# Reading an antibody interface with a DUF2642 protein, swap by swap

The target is a DUF2642 domain-containing protein from Bacillaceae, and the sequence used here may be just one domain of it. Its site consists mostly of strands, with a few loop residues, and mixes hydrophobic side chains with polar and charged ones.

Target sequence: MSTNNGGVLDILRKLAPGAPVAEIYLRGKKVPLVNYVTMTGDLVFFNGPNCEVCVFEVADINGVCFLPVEAD

The binder is an antibody Fv with a heavy chain (HC) and a light chain (LC), each numbered sequentially. Residues labelled HC or LC belong to the binder, and all others to the target.

Starting design: VH: EVKLVESGGGLVQPGGSRKLSCAASGFTFSTLSMAWVRQAPGKGPEWVAFITYDSSNKYYADTVTGRFTISRENAKNTLYLEMSSLRSEDTAMYYCARTPDSKGRGLAFDYWGQGTSVTVSS VL: DVVMTQTPLSLPVSLGDQASISCRSSQSSDEYPNLNFLHWYLQKPGQSPKLLIYKISNRASGVPDRFSGSGSGTDFTLKISRVEAEDLGVYFCSQGGVVPFTFGGGTKLEIK

Modelled complex:
């Protein structure tokens, strides 16, 4: 999985609203999240673990970590 | 060049309704997210509502949730705020605001209209 | 909600003075790393607010270099190195990183 800004943007563009996201790496720092919400311009919105909606710039995201897909 | 022109304000009785409009020009309205921000006399601004460029997501301040509806018509370059069940604490100048069209500015409101005044009194 | 608290409420100055305005957030940028979306606005009398500083320290287009922003964690500062008459008005800080988006109550920069 790519960790550069171009690669992160490509990954985020493929996500549907509500897609599970366990965490992002924001300038090397781990940020726990719940799911993707939307993207508008260079801003991306996620739901956080405390029922908050958080806004980030895609350019600041170094990587995205997804929840494991349930086999059943 | 960038112009945001609000209209539809005025004097309203408590419990009444109003629909505010914001006419946008000088930029590509359909690509930018928009907001309503209000300011009561002598107070700091209070964010009211936010809508994404394609209307796919809308967010509201707790103080207005269930009473106000943000919407947009991209074909008409117009942002709206439908207000119902108005109360005296809704009295304020209502501003239309846009998010920046340049990368790297975060979620800021880089251009504000001149506002339209809403006064709720009996 | 992230509460933005500004001090002082009123800041009387003489032209040419240095001015310093404080903004404190109720949540730390260590806890909410996206709180670097901290912005400053200037509202001159009879006008709507105008963006002055975005993302803590970046001047908006046309803003003179006598304005500077700094800070981290919960504490943020706007400084004006030499106050001019055109700088008078009310300054607001804001955060755009967490919904609901919030503003400070304002600091009025006025002549002594």
């Amino acid at each position: 999985m790519s960790t550069n800004n171009g690669g992160v943007l490509d990954i985020l563009r493929k996500l549907a609203p509500g897609a599970p996201v366990a965490e992002i790496y924001l300038r090397g720092k781990k940020v726990p999240l719940v799911n993707y919400v939307t993207m508008t311009g260079d801003l991306v919105f996620f739901n956080g673990p405390n029922c908050e909606v958080c806004v980030f710039e895609v350019a600041d995201i170094n990587g995205v970590c997804f929840l494991p897909v349930e086999a059943d | 060049e960038v112009k945001l022109v609000e209209s539809g304000g005025g004097l309203v009785q408590p419990g009444g309704s109003r629909k505010l409009s914001c006419a946008a020009s000088g930029f590509t309205f359909s690509t930018l997210s928009m907001a309503w921000v209000r300011q009561a006399p002598g107070k700091g601004p209070e964010w009211v509502a936010f809508i994404t460029y394609d209307s796919s997501n809308k967010y509201y301040a707790d103080t207005v949730t269930g009473r106000f509806t943000i919407s947009r018509e991209n074909a008409k370059n117009t942002l709206y705020l439908e207000m119902s069940s108005l109360r005296s604490e809704d009295t304020a100048m209502y501003y239309c605001a846009r998010t920046p069209d340049s990368k790297g500015r975060g979620l800021a409101f880089d251009y504000w209209g001149q506002g339209t005044s809403v006064t709720v009194s009996s | 909600d992230v509460v933005m608290t500004q001090t002082p409420l009123s800041l009387p100055v003489s032209l040419g003075d240095q001015a310093s305005i404080s903004c404190r957030s109720s949540q730390s940028s260590d806890e909410y790393p996206n709180l670097n979306f901290l912005h400053w606005y200037l509202q001159k009398p009879g006008q709507s607010p105008k963006l002055l500083i975005y993302k803590i320290s970046n001047r908006a287009s046309g803003v003179p270099d006598r304005f500077s922003g700094s800070g981290s964690g919960t504490d943020f500062t706007l400084k004006i190195s030499r106050v001019e008459a055109e700088d008078l008005g009310v300054y607001f800080c804001s955060q755009g990183g967490v919904v609901p988006f919030t503003f400070g109550g304002g600091t009025k920069l006025e002549i002594k």

Nothing here is measured: every structure is a model, and every effect on binding is a computed judgment of the modelled interface. Each mutant is built on the running best, initially the starting design, and compared with it.

## Mutant 1

What does LC F37L, in CDR-L1, do to the complex?

The predicted effect is negative, so the starting design stays. LC Phe37 lies against Leu43, Val55, Phe56 and Glu57, whereas leucine reaches only Val55 and Glu57. Both side chains are hydrophobic, but the broad ring probably covers this patch in a way the smaller leucine cannot.

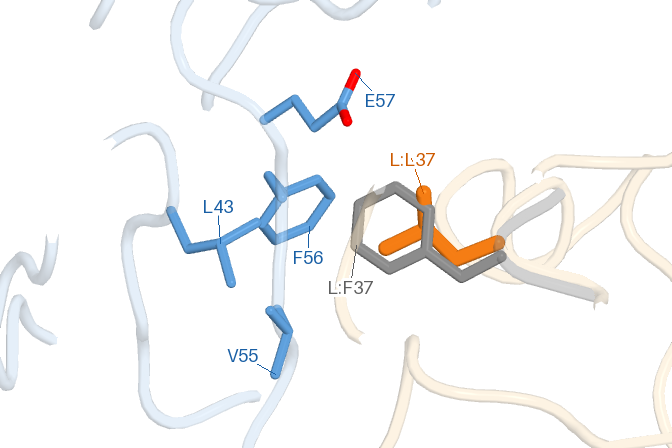
LC F37L is shown by Leu43, Val55, Phe56 and Glu57, with the old side chain gray, the new one orange and target residues blue. Throughout, dashed lines are the polar contacts of just the one model drawn; some don't hold up in repeat predictions, and the text doesn't count them.

## Mutant 2

How does HC T52I + D101S + S102R fare?

It is predicted to be beneficial and becomes the running best. In CDR-H2, HC Thr52 only grazes Thr38, while isoleucine nestles against Thr38, Thr40 and Phe45. Replacing a hydroxyl with more hydrocarbon plausibly suits those threonine methyl groups and the aromatic ring.

HC positions 101 and 102, in CDR-H3, make no lasting contact with the target before or after, although their swaps make the loop more positive. Because the swaps arrive together, none can claim the gain.

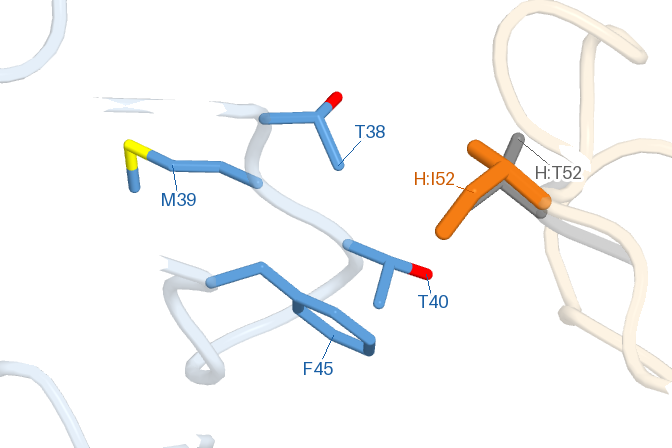
HC T52I is shown with Thr38, Met39, Thr40 and Phe45.

## Mutant 3

What happens when HC S56R joins LC Y32F + G97F?

The mutant is predicted to destabilize the complex severely and is dropped. Beforehand, HC Ser56 in CDR-H2 brushes Thr38, LC Tyr32 in CDR-L1 brushes Glu52, and LC Gly97 in CDR-L3 forms a backbone-to-backbone hydrogen bond with Val55.

The mutant cannot be placed reliably on the target, so its contacts are unknown. A ring may not fit where glycine brings the backbones so close, but the other swaps could also be responsible.

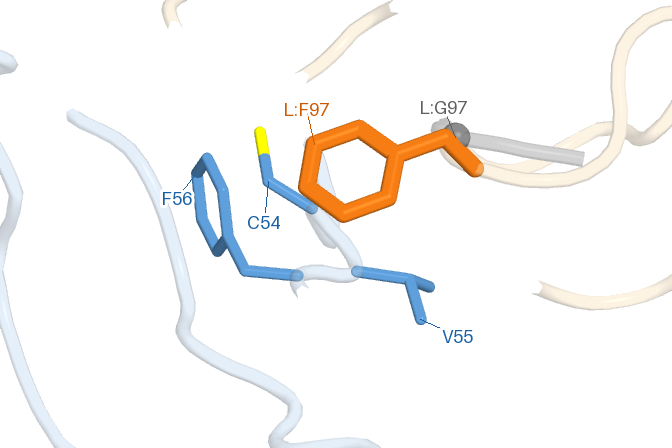
LC G97F is overlaid on the earlier design's pose, beside Cys54, Val55 and Phe56.

## Mutant 4

How does HC F50V + K103R, together with LC G97T, compare?

The predicted effect is strongly negative, and the running best stands. In that design, HC Phe50 in CDR-H2 meets Phe45, HC Lys103 in CDR-H3 rests against Asp42, and LC Gly97 bonds to the Val55 backbone.

No trustworthy pose emerges for the mutant. Arginine preserves the positive charge, but valine gives up an aromatic contact and threonine adds a branch beside the paired backbones. Either loss of fit could matter, and this mutant cannot separate the swaps.

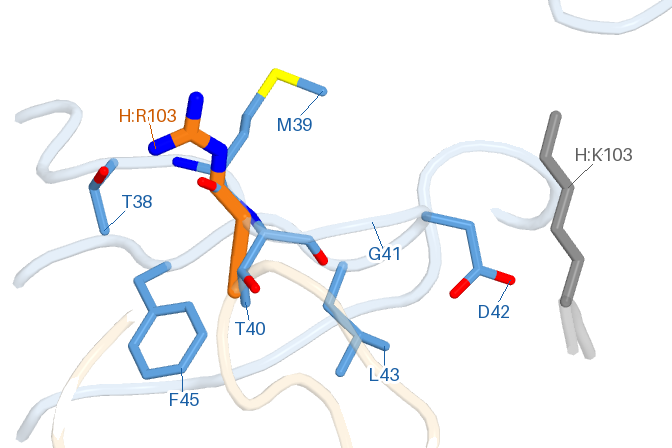
HC K103R is overlaid on the earlier design's pose, near target residues including Thr40, Asp42 and Leu43.

## Mutant 5

What follows from HC G106W with LC S29D + N34F?

This combination is predicted to be highly deleterious and is not kept. HC Gly106 in CDR-H3 normally hydrogen-bonds to Glu57 through its backbone. In CDR-L1, LC Asn34 leans on Phe56, while LC Ser29 has no consistent partner.

The model finds no dependable binding arrangement after the swaps. Tryptophan or phenylalanine might crowd a previously close contact, though neither is tested alone.

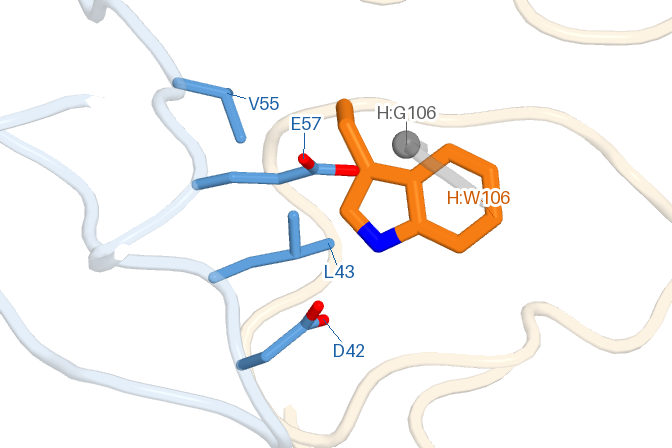
HC G106W is overlaid on the earlier design's pose, with Asp42, Leu43, Val55 and Glu57.

## Mutant 6

What is the effect of HC G104T plus LC Y32R + G96S?

A large destabilization is predicted, leaving the running best unchanged. There, the backbone of HC Gly104 in CDR-H3 hydrogen-bonds to Asp42. LC Tyr32 skims Glu52, and LC Gly96 in CDR-L3 skims Val55.

The mutant's position on the target is too uncertain to read contacts from. Replacing glycines can restrict a loop's shape or take up scarce space, but the cause here is unresolved.

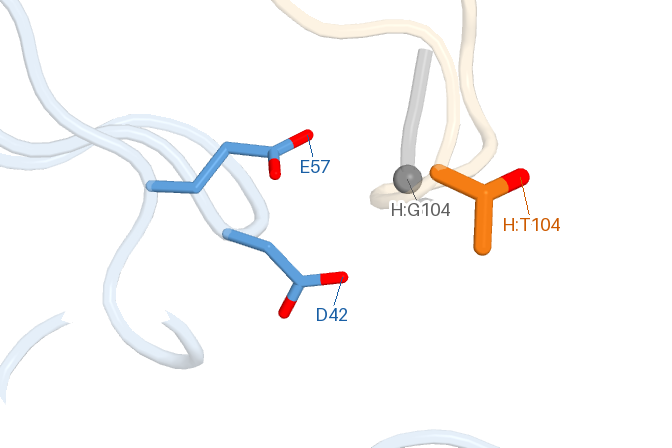
HC G104T is shown with Asp42 and Glu57.

## Mutant 7

How does HC I52F change the prediction?

The swap is predicted to be deleterious, so isoleucine stays. Phenylalanine touches the same Thr38, Thr40 and Phe45, and the LC Asp30 backbone even gains a hydrogen bond to Lys29. These contacts do not explain the decline, though the larger, flat ring may fit less comfortably.

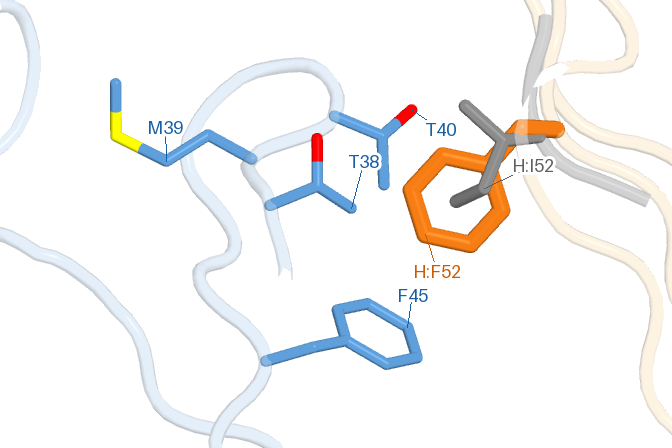
HC I52F is shown with Thr38, Met39, Thr40 and Phe45.

## Mutant 8

What does HC S56I do on its own?

Its predicted effect is negative, and it is set aside. Serine's light touch on Thr38 disappears, and isoleucine finds no stable partner. The LC Asp30 backbone bond to Lys29 appears here too. One possible reading is that a hydrophobic group at this edge of the interface has nothing to bury itself against.

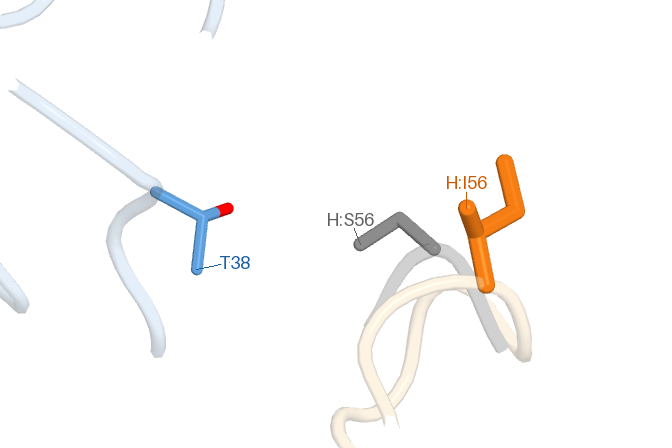
HC S56I is shown beside Thr38.

## Mutant 9

What comes of HC Y59F, in CDR-H2?

It is predicted to stabilize the complex and becomes the running best. Tyrosine contacts Phe45 and Val53, and phenylalanine keeps both while adding Val37. Meanwhile, HC Ile52 loses its contact with Phe45.

The swap removes only a hydroxyl, which suggests that this hydrophobic cluster prefers a wholly nonpolar ring.

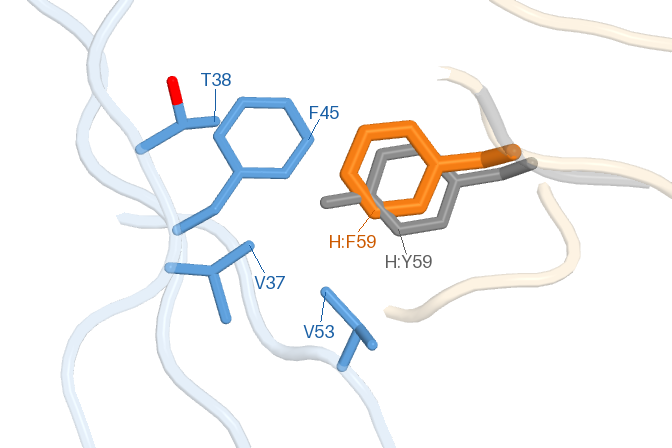
HC Y59F is shown with Val37, Thr38, Phe45 and Val53.

## Mutant 10

How does the complex respond to HC G104K?

The swap is predicted to be neutral and is not carried forward. Lysine preserves glycine's backbone hydrogen bond to Asp42 but adds no salt bridge, despite the acidic neighborhood. The contact seems to rely on the main chain, so glycine is not essential here.

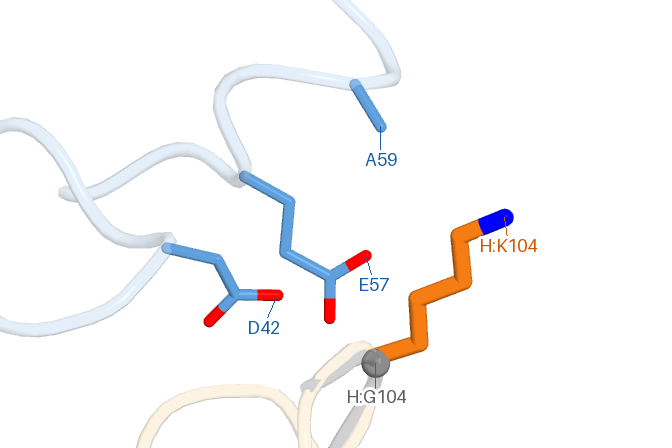
HC G104K is shown with Asp42, Glu57 and Ala59.

## Mutant 11

What happens with HC L107Y, in CDR-H3?

The predicted effect is sharply negative, so leucine remains. HC Leu107 sits among Leu43, Phe45 and Val55, whereas the tyrosine mutant yields no credible pose. This lone swap suggests that the hydrophobic spot cannot accommodate the larger ring, its polar hydroxyl, or both.

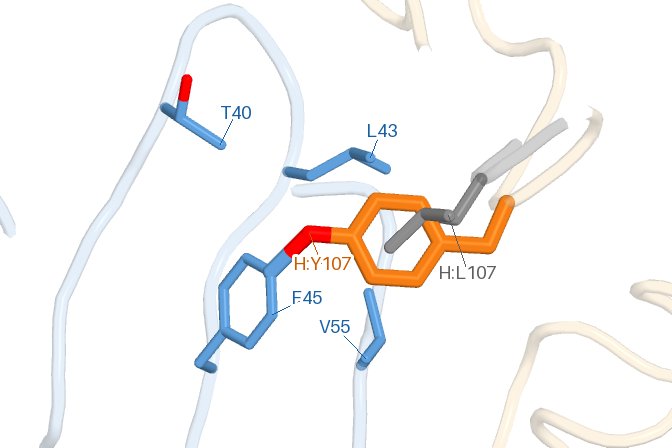
HC L107Y is shown with Thr40, Leu43, Phe45 and Val55.

## Mutant 12

How does HC Y53H, in CDR-H2, fare?

Predicted binding is essentially unchanged, and tyrosine is retained. Both rings lie against Thr40, and histidine also hydrogen-bonds to it. However, HC Ser33 loses its packing with Thr40, so the gain and loss may cancel.

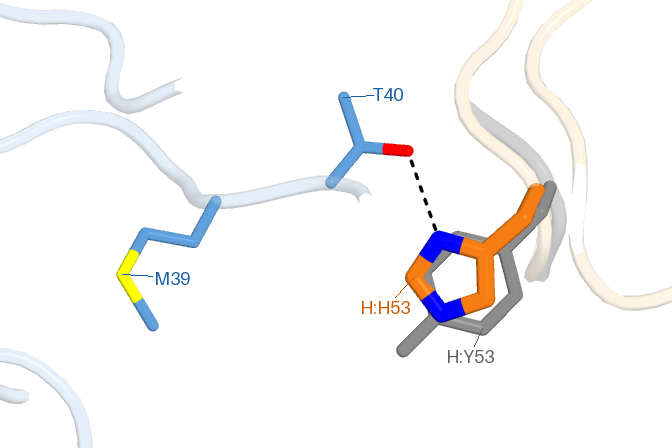
HC Y53H is shown with Met39 and Thr40.

## Mutant 13

What does HC F50Y + G104Q + G106Q do?

It is predicted to destabilize the complex greatly and is discarded. HC Tyr50 keeps the contact with Phe45, but the former glycines lose their backbone bonds to Asp42 and Glu57. HC Gln104 now only brushes Glu57, and HC Gln106 only brushes Leu43.

HC Lys103 also leaves Asp42, HC Arg105 loses its backbone bond to Glu57, and HC Ser33 no longer packs against Thr40, although HC Ile52 regains Phe45. The pattern suggests a displaced CDR-H3. Since position 104 tolerates lysine, position 106 is a reasonable suspect, but no swap is isolated.

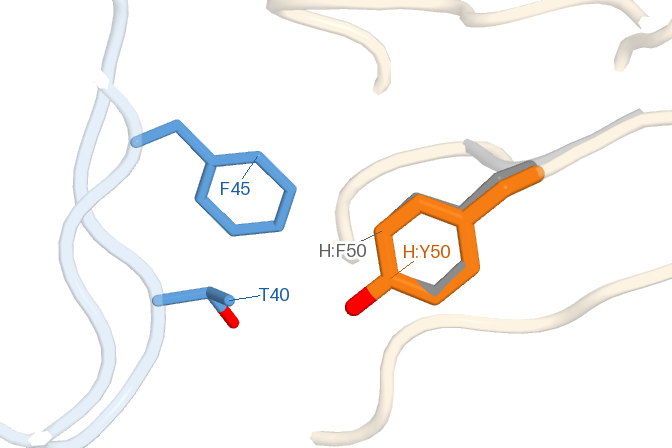
HC F50Y is shown with Thr40 and Phe45.

## Mutant 14

What results from HC S33T with LC D30A + G96R?

The mutant is predicted to be strongly deleterious and is not adopted. In the running best, HC Ser33 in CDR-H1 touches and hydrogen-bonds to Thr40, the LC Asp30 backbone in CDR-L1 bonds to Lys29, and LC Gly96 lies just within reach of Val55.

No convincing pose is found for the mutant. Threonine retains a hydroxyl and alanine could retain a backbone bond, so crowding by arginine is a plausible but unproven cause.

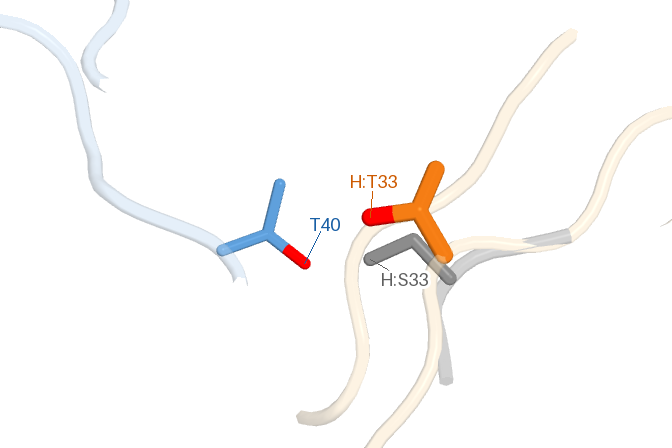
HC S33T is overlaid on the earlier design's pose, beside Thr40.

## Mutant 15

What happens when HC I52T restores the original threonine?

The predicted effect is neutral, and the running best keeps isoleucine. Threonine holds on to Thr40 but loses Thr38, and HC Ser33 stops packing against Thr40. Isoleucine therefore offers no clear advantage in this background, which includes HC Phe59. That cautions against crediting it with the gain in mutant 2.

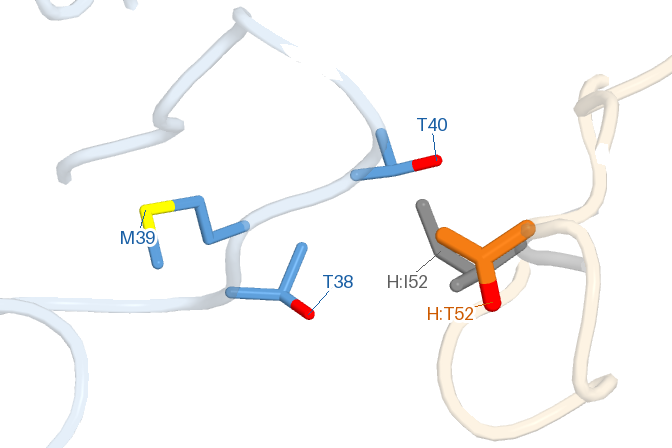
HC I52T is shown with Thr38, Met39 and Thr40.

## The final design

The overall best is mutant 9, carrying HC T52I + D101S + S102R + Y59F. Its interface is modelled with confidence, and its predicted binding is far better than that of the starting design.

Final sequence: VH: EVKLVESGGGLVQPGGSRKLSCAASGFTFSTLSMAWVRQAPGKGPEWVAFIIYDSSNKFYADTVTGRFTISRENAKNTLYLEMSSLRSEDTAMYYCARTPSRKGRGLAFDYWGQGTSVTVSS VL: DVVMTQTPLSLPVSLGDQASISCRSSQSSDEYPNLNFLHWYLQKPGQSPKLLIYKISNRASGVPDRFSGSGSGTDFTLKISRVEAEDLGVYFCSQGGVVPFTFGGGTKLEIK

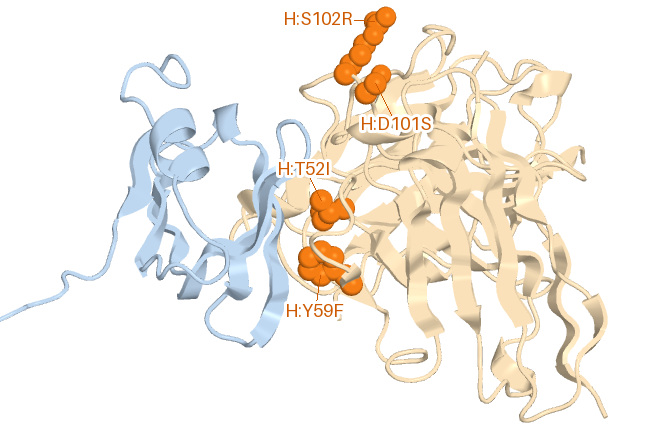
The whole final complex is shown with the target pale blue, the binder pale orange and side chains that differ from the start as orange spheres.

## What this target wants from a binder

The predictions favor well-fitted hydrophobic side chains over the target's strands: phenylalanine at HC 59 against Val37, Phe45 and Val53, leucine at HC 107 among Leu43, Phe45 and Val55, and phenylalanine at LC 37 across Leu43, Val55, Phe56 and Glu57. HC Phe50 and LC Phe101 complete this surface, though neither is tested alone.

Polar contacts anchor the modelled pose. LC Gly97 and LC Val99 pair with the backbones of Val55 and Val53, while the backbone of HC 104 to 106 engages Asp42 and Glu57. LC Lys55 forms a salt bridge with Glu57, and HC Ser33 and HC Asn57 hydrogen-bond to Thr40 and Thr38.

There is some latitude: the predictions accept isoleucine or threonine at HC 52, tyrosine or histidine at HC 53, and glycine or lysine at HC 104. They disfavor phenylalanine at HC 52, isoleucine at HC 56, leucine at LC 37 and especially tyrosine at HC 107. The glycines at HC 106, LC 96 and LC 97 look safest left alone, since every mutant replacing one fares far worse, although always alongside other swaps.